How does a binder grip a surface where acidic side chains, hydrophobic patches and exposed backbone lie side by side? It must cover the nonpolar groups while replacing the water that polar groups lose. Our target, a HicB family protein from Paenibacillus, poses this problem for a nanobody. All structures and outcomes here are computed rather than measured, so real binding may differ.

Target sequence: MAVKHRIKCDGSEVMVREEEGSYILSIQASSNPLGFGSLLEAFPNQDEAVRAAEKFCMMLAVAKERGYYLENGYFVKPEKERIPVNVCLQQDELTEESWIIRLERV

Starting nanobody: QVQLVESGGGLVQAGGSLRLSCAASGFTDSYALIAWFRRAPGKEREFVAAIFLNGGRTFYTDSVKGRFTISRDHAKNTVSLQMNSLRPEDTAVYYCATLNYDQPSYYWGQGTRVTVSA

Backbone model:
């Protein structure tokens, strides 16, 4: 397992690791640097994974401001529909504005 | 605990097709995807294809894209790899594997042998 890229975002660290030719995007809380981290998504190449890491940092910051947290690959907020991280990361046209609209939908 | 059992390997001529199956049991919400890897004689294991258990997104290594299809049958709790237009270079032991959200290290099946003759 080789770490190829790291980004600090909003009290967490997002990492891209190579695992046997697949590229694993994961997040680890800064308060638990020895923890196992949580899987977000996997990619067939590094460039896609790195771009997704940067997009995820924006998504996370915006979601946390609105009371969401992460659970098993979903953004979760009480009384709100769960939002799958992997689906949103695959949307090339997702912007901060469209992400806010999605988070505020009932 | 998760259990993965591969089947469907065998001998096939170049240009032919073969369907591998991975029977999966013991999964919980903590498991994210099932993948296929392969190890050719004298080489390191390499990624082939994967499918996410939530949402069904798939991805492939470039050398198999357009020829191999990964799919899941929820009713049988199996993941299949349909391999078309096989080449001698596809000869390998094929492994089914899974990732856990909380411990993102692959858990491996025992493998099934595929031999593609010229």
């Amino acid at each position: 397992m080789a770490v190829k890229h790291r980004i600090k975002c909003d009290g967490s660290e997002v990492m891209v690791r190579e695992e046997e030719g697949s590229y694993i995007l994961s997040i680890q809380a800064s308060s638990n640097p020895l923890g196992f981290g949580s899987l977000l998504e996997a990619f067939p190449n590094q460039d896609e994974a790195v771009r997704a890491a940067e997009k995820f940092c924006m998504m996370l910051a915006v979601a946390k401001e609105r009371g969401y947290y992460l659970e098993n690959g979903y953004f979760v907020k009480p009384e709100k529909e769960r939002i799958p991280v992997n689906v949103c990361l695959q949307q090339d046209e997702l912007t901060e504005e469209s992400w806010i609209i999605r988070l505020e939908r009932v | 605990q998760v259990q993965l059992v591969e089947s469907g390997g065998g001998l096939v001529q170049a240009g032919g097709s073969l369907r591998l199956s991975c029977a999966a049991s013991g999964f919980t919400d903590s498991y994210a995807l099932i993948a296929w890897f392969r190890r050719a004689p004298g080489k390191e294991r390499e990624f082939v294809a994967a499918i996410f258990l939530n949402g069904g997104r798939t991805f492939y290594t470039d050398s198999v894209k357009g020829r191999f299809t990964i799919s899941r049958d929820h009713a049988k709790n199996t993941v299949s790899l349909q391999m078309n237009s096989l080449r001698p270079e596809d000869t390998a032991v094929y492994y089914c594997a899974t990732l856990n959200y909380d411990q993102p290290s692959y858990y491996w099946g025992q493998g099934t042998r595929v031999t593609v003759s010229a």

Initially, the binder's framework meets target E20 and S22. Among its recognition loops, CDR2 lies against target residues E41 to P44, while CDR3 covers target I24 and L39. Each trial edits the working design, the best variant so far, and is compared with it.

## Trial 1: N54M and S105R

In CDR2, N54 rests against target Y74 and hydrogen-bonds through its backbone to N86; in CDR3, S105 grazes target M1 and E19. Per the model, the pair probably enhances recognition, and both edits enter the working design. M54 has no lasting contact, but R105 lies against target F36, binder Q103 gains a backbone bond with target G37, and binder P104 meets target I24 and L39. A better seated CDR3 may explain the gain, though neither edit is tested alone.

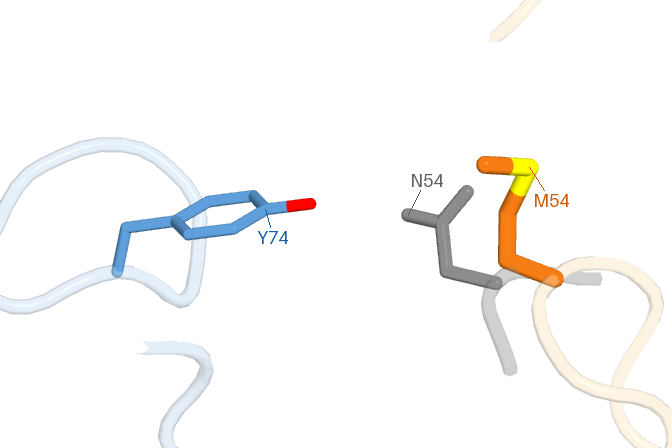
N54M near target Y74, with the old side chain gray, the new one orange and the target blue. Only one of the repeated predictions is pictured each time, with dashes for its possible hydrogen bonds; some don't hold up in repeat predictions, and the text doesn't count them.

## Trial 2: F52R

The CDR2 ring of F52 leans on target E41. Carrying F52R, the binder is expected to attach far less firmly, so F52 stays. No reliable bound arrangement emerges. Although arginine complements glutamate in charge, binder R57 already pairs with target E41, and another cation may be hard to bury there.

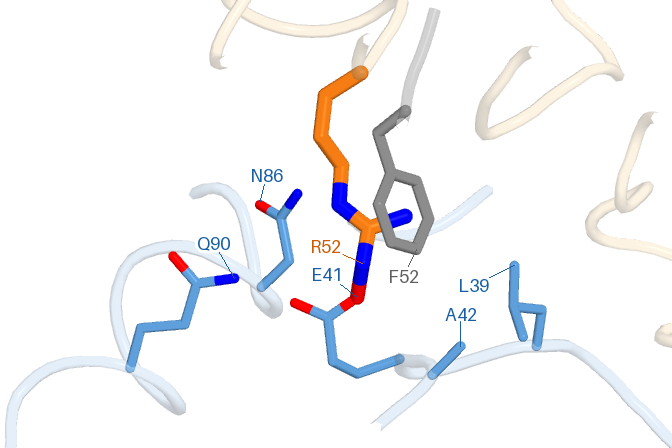
F52R among target L39, E41, A42, N86 and Q90.

## Trial 3: R57K and F59H

In CDR2, R57 forms a salt bridge with target E41, hydrogen-bonds to the A42 backbone and touches Q90; F59 covers target A42, F43 and P44. Introducing both edits lowers predicted affinity, and neither is kept. K57 only brushes target Q90, H59 retains just P44, and some CDR3 contacts fade. Lysine probably lacks arginine's reach and bonding geometry, while histidine offers less nonpolar surface.

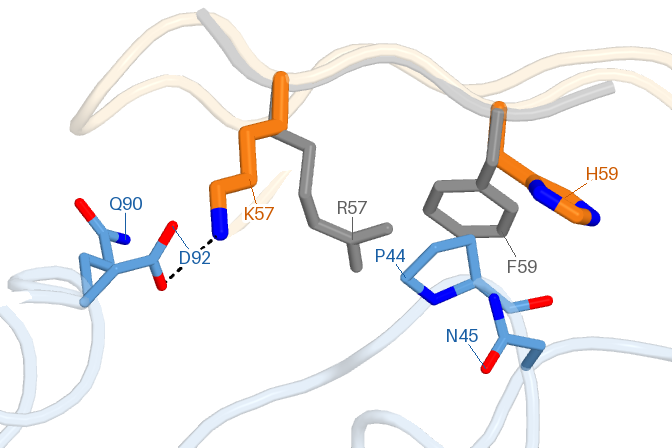
R57K and F59H near target P44, N45, Q90 and D92, with the old binder overlaid on the new pose.

## Trial 4: F52Y and Q103D

F52 contacts target E41, while Q103 in CDR3 rests on target F36 and hydrogen-bonds to the backbone of F36 and G37. Per the model, these edits probably impair recognition, and both are dropped. Y52 adds contact with target N86 and bonds to the A42 backbone, which binder R57 releases. D103 merely skims target F36 and G37. Competition for A42 and a loosened CDR3 could each contribute.

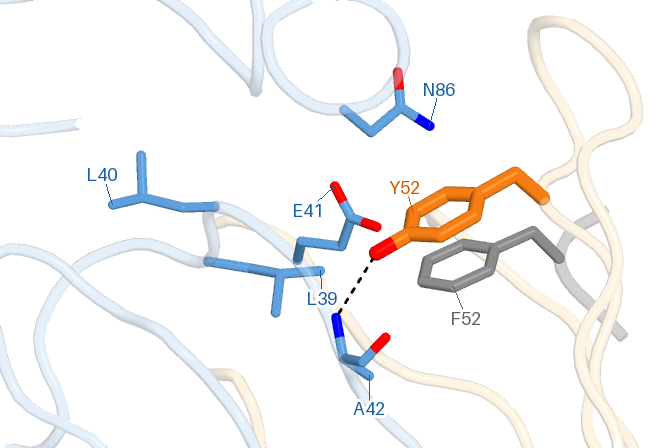
F52Y beside target L39, L40, E41, A42 and N86.

## Trial 5: P104N

P104 in CDR3 nestles against target I24, F36 and L39, its backbone bonding to R17. With P104N, the binder is predicted to hold far less firmly, and the edit is discarded. The complex cannot be placed with confidence. A polar amide plausibly suits this hydrophobic patch poorly.

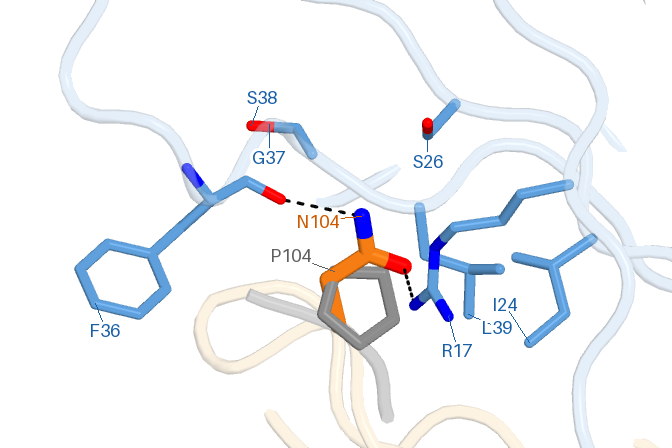
P104N amid target R17, I24, F36 and L39.

## Trial 6: N100L and R105F

Within CDR3, N100 lightly touches target L39, and R105 lies on target F36. Introducing this pair sharply lowers computed affinity, so the working design stands. There is no trustworthy pose to explain the loss or assign it to either edit.

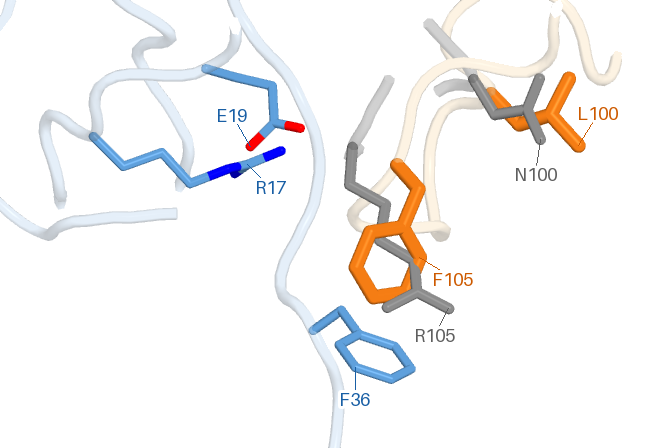
N100L and R105F with target R17, E19 and F36.

## Trial 7: F52Y

This edit adds only a hydroxyl to the CDR2 ring touching target E41. Per the model, it probably impairs recognition severely, and F52 remains. The binding geometry is unresolved. The hydroxyl may disturb binder R57, as trial 4 suggests, but the contacts do not explain why the loss is milder alongside Q103D.

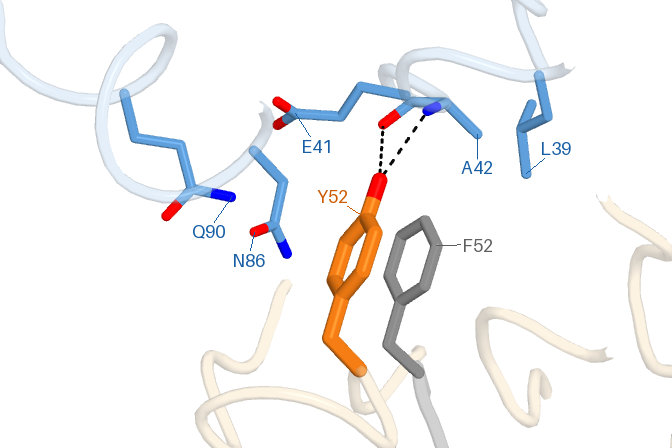
F52Y near target L39, E41, A42, N86 and Q90.

## Trial 8: N100Y and D102F

These CDR3 residues sit at the interface's margin, N100 near target L39 and D102 near target G37 and S38. Carrying both aromatics, the binder is expected to attach less firmly, and neither is retained. The rings make only glancing contacts, and binder R57 loses its bond to target A42. The extra bulk may shift the binder without adding useful packing.

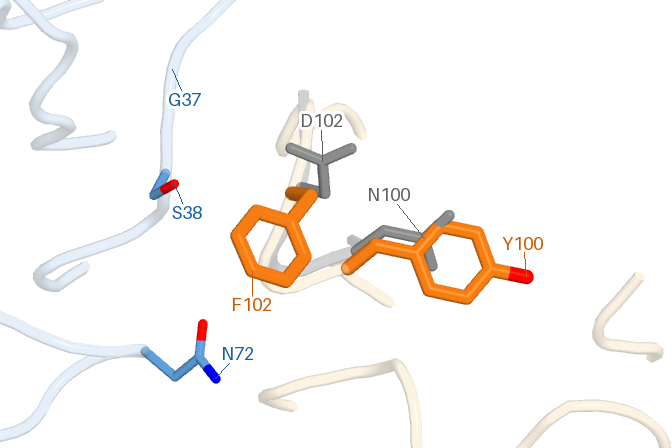
N100Y and D102F with target G37, S38 and N72.

## Trial 9: Q103Y and Y106E

In CDR3, Q103 holds target F36 and G37; Y106 covers target E19, S22 and I24, hydrogen-bonding to S22 and, through its backbone, to E19. Introducing the pair greatly lowers predicted affinity, and it is set aside. No dependable pose results. A carboxylate near target E19 plausibly brings repulsion, though Q103Y may also contribute.

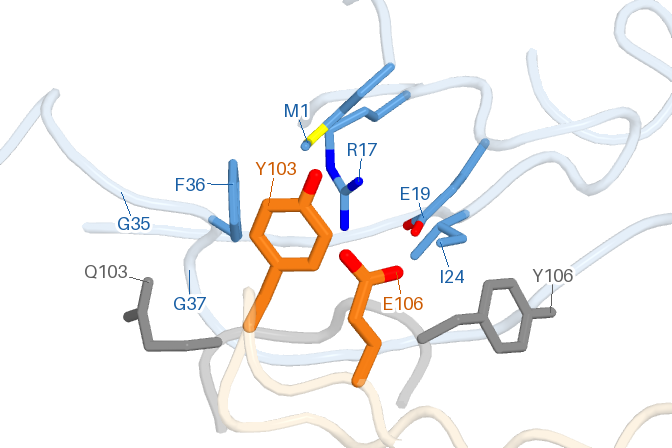
Q103Y and Y106E overlaid on the earlier pose, near target R17, E19, I24, F36 and G37.

## Trial 10: Y31I and P104A

Y31 in CDR1 has no persistent target partner, whereas P104 contacts target R17, I24, F36 and L39. Per the model, the pair probably enhances recognition, and both join the working design. A104 keeps target R17 and L39 and takes over the backbone bond with G37 from binder Q103. Binder Y101 trades packing against target L39 for G73. Small, nonpolar alanine seems to fit where asparagine does not, but the credit cannot be separated from Y31I.

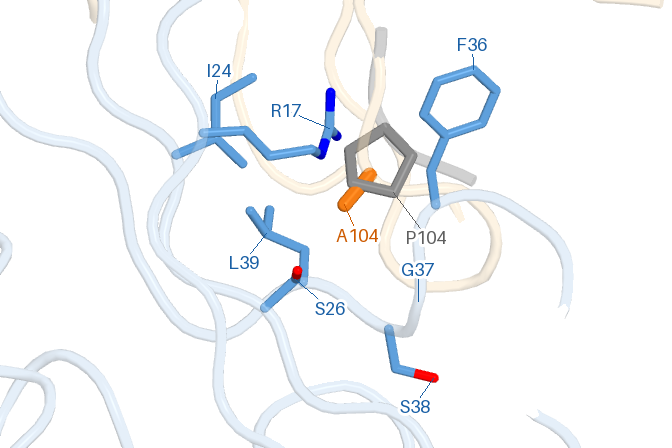
P104A among target R17, I24, F36, G37 and L39.

## Trial 11: Y101N and R105Y

Y101 in CDR3 pairs its backbone with target L39 and lies against N72 and G73; R105 touches target F36. Carrying these edits, the binder is predicted to attach far less firmly, so both are dropped. Its placement becomes uncertain. Losing the ring at 101 may matter, as may losing arginine at 105.

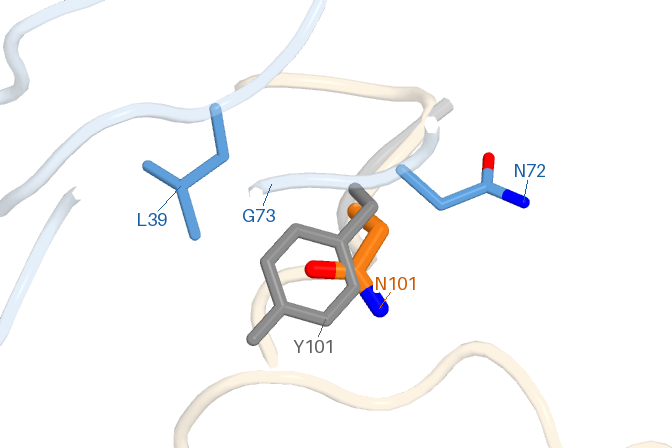
Y101N beside target L39, N72 and G73.

## Trial 12: D102Y

D102 in CDR3 scarcely reaches target G37. Introducing D102Y keeps predicted affinity about the same, and the working design retains aspartate. Y102 settles against target N72, but this peripheral contact apparently brings little net benefit.

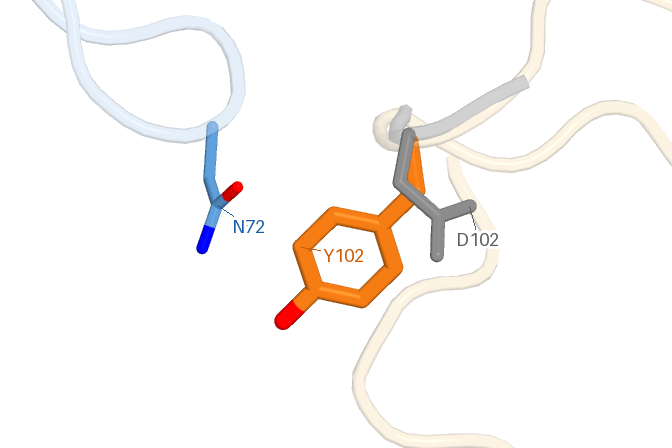
D102Y next to target N72.

## Trial 13: F59W and Y101N

F59 spans target A42 to P44, and Y101 engages target L39, N72 and G73. Per the model, the pair probably impairs recognition severely, and neither edit survives. W59 keeps the same partners. N101 preserves the backbone bond but loses target N72 and G73, while binder F47 disengages from target E20, G21 and S22. The missing tyrosine ring is again suspect, though bulky tryptophan could also displace the framework.

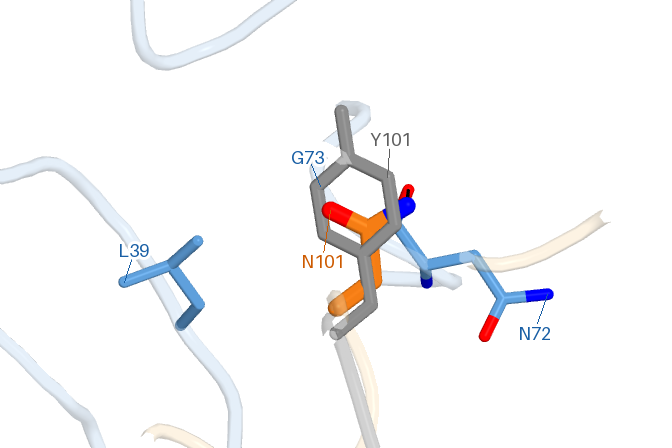
Y101N with target L39, N72 and G73.

## Trial 14: L33A

L33 in CDR1 only brushes target A42. Carrying L33A, the binder is expected to attach more firmly, and this becomes the working design. A33 makes no stable target contact, yet binder F52, R57 and Y101 gain packing against target A42, F43 and L39, respectively. Trimming leucine probably lets these residues settle closer.

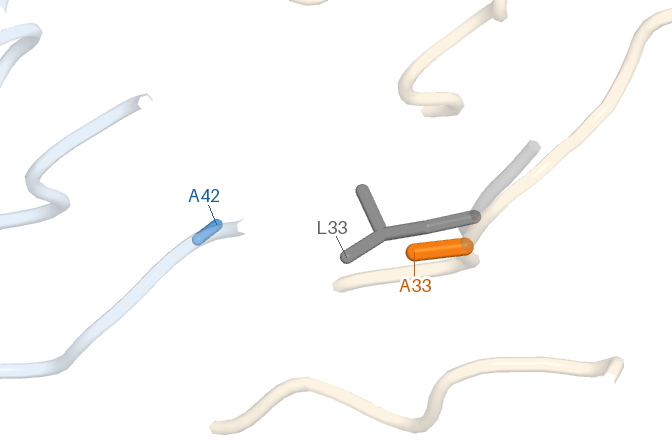
L33A near target A42.

## Trial 15: R57I and Y101H

R57 bonds to target E41 and A42 and touches F43 and Q90; Y101 contacts target L39, N72 and G73. Introducing both edits sharply lowers modelled affinity, and neither is adopted. No convincing complex forms. Isoleucine cannot make the salt bridge and histidine offers a smaller ring, so either could be responsible.

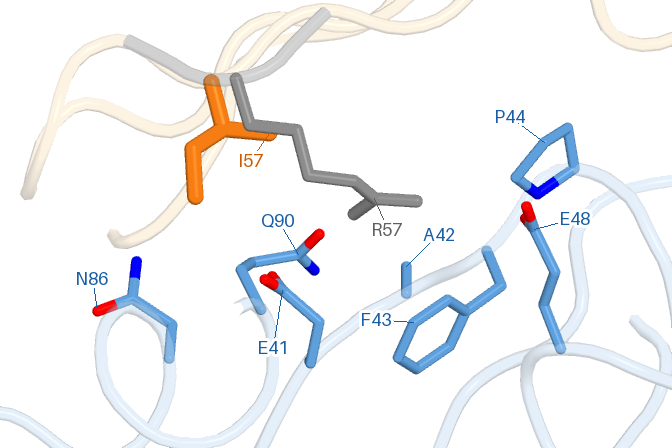
R57I amid target E41, A42, F43, P44 and Q90.

## Trial 16: Y106D

Y106 lies across target E19, S22 and I24. Per the model, Y106D probably impairs recognition greatly, so tyrosine stays. The pose is too uncertain to read contacts from. As with Y106E, the likely cost is lost ring packing plus negative charge beside target E19.

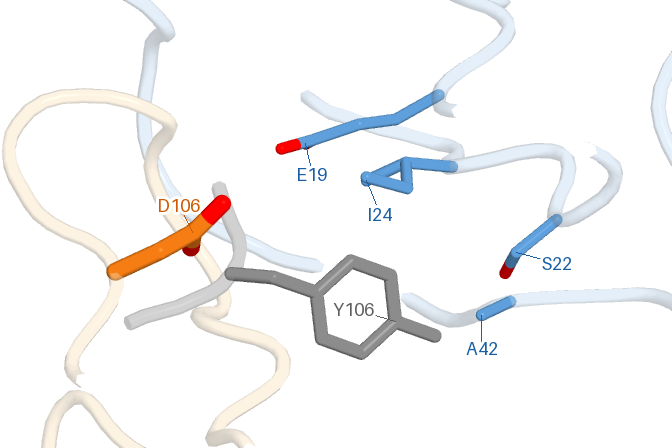
Y106D overlaid on the earlier pose, near target E19, S22, I24 and A42.

## What the target wants

The best design in the series carries Y31I, L33A, N54M, P104A and S105R. It is predicted to bind far better than the start, with a confidently modelled interface.

Final nanobody: QVQLVESGGGLVQAGGSLRLSCAASGFTDSIAAIAWFRRAPGKEREFVAAIFLMGGRTFYTDSVKGRFTISRDHAKNTVSLQMNSLRPEDTAVYYCATLNYDQARYYWGQGTRVTVSA

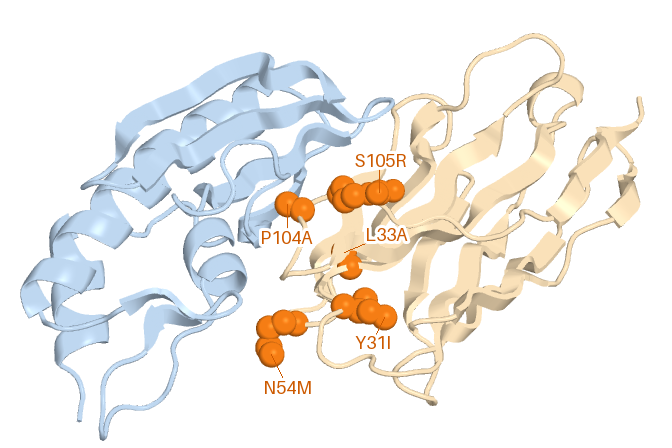
The final complex, with the target pale blue, the binder pale orange and side chains that differ from the start as orange spheres.

In binder CDR2, the predictions favor phenylalanine at 52 and 59 and arginine at 57, combining nonpolar cover of target E41 to P44 with a salt bridge. In CDR3, they favor tyrosine at 101 and 106, a small nonpolar residue at 104, and arginine at 105 against target F36, with backbone bonds to target G37 and L39. Several of these preferences rest on paired edits. A small side chain at binder 33 appears to help the interface close.

Binder F37, R45, F47 and W108 surround target E20, and binder L99 covers target I24 and L39, but alternatives there are untested. The predictions disfavor arginine or tyrosine at binder 52, a polar amide at 104 and acids at 106, and they offer no reward for extra bulk at 100 or 102.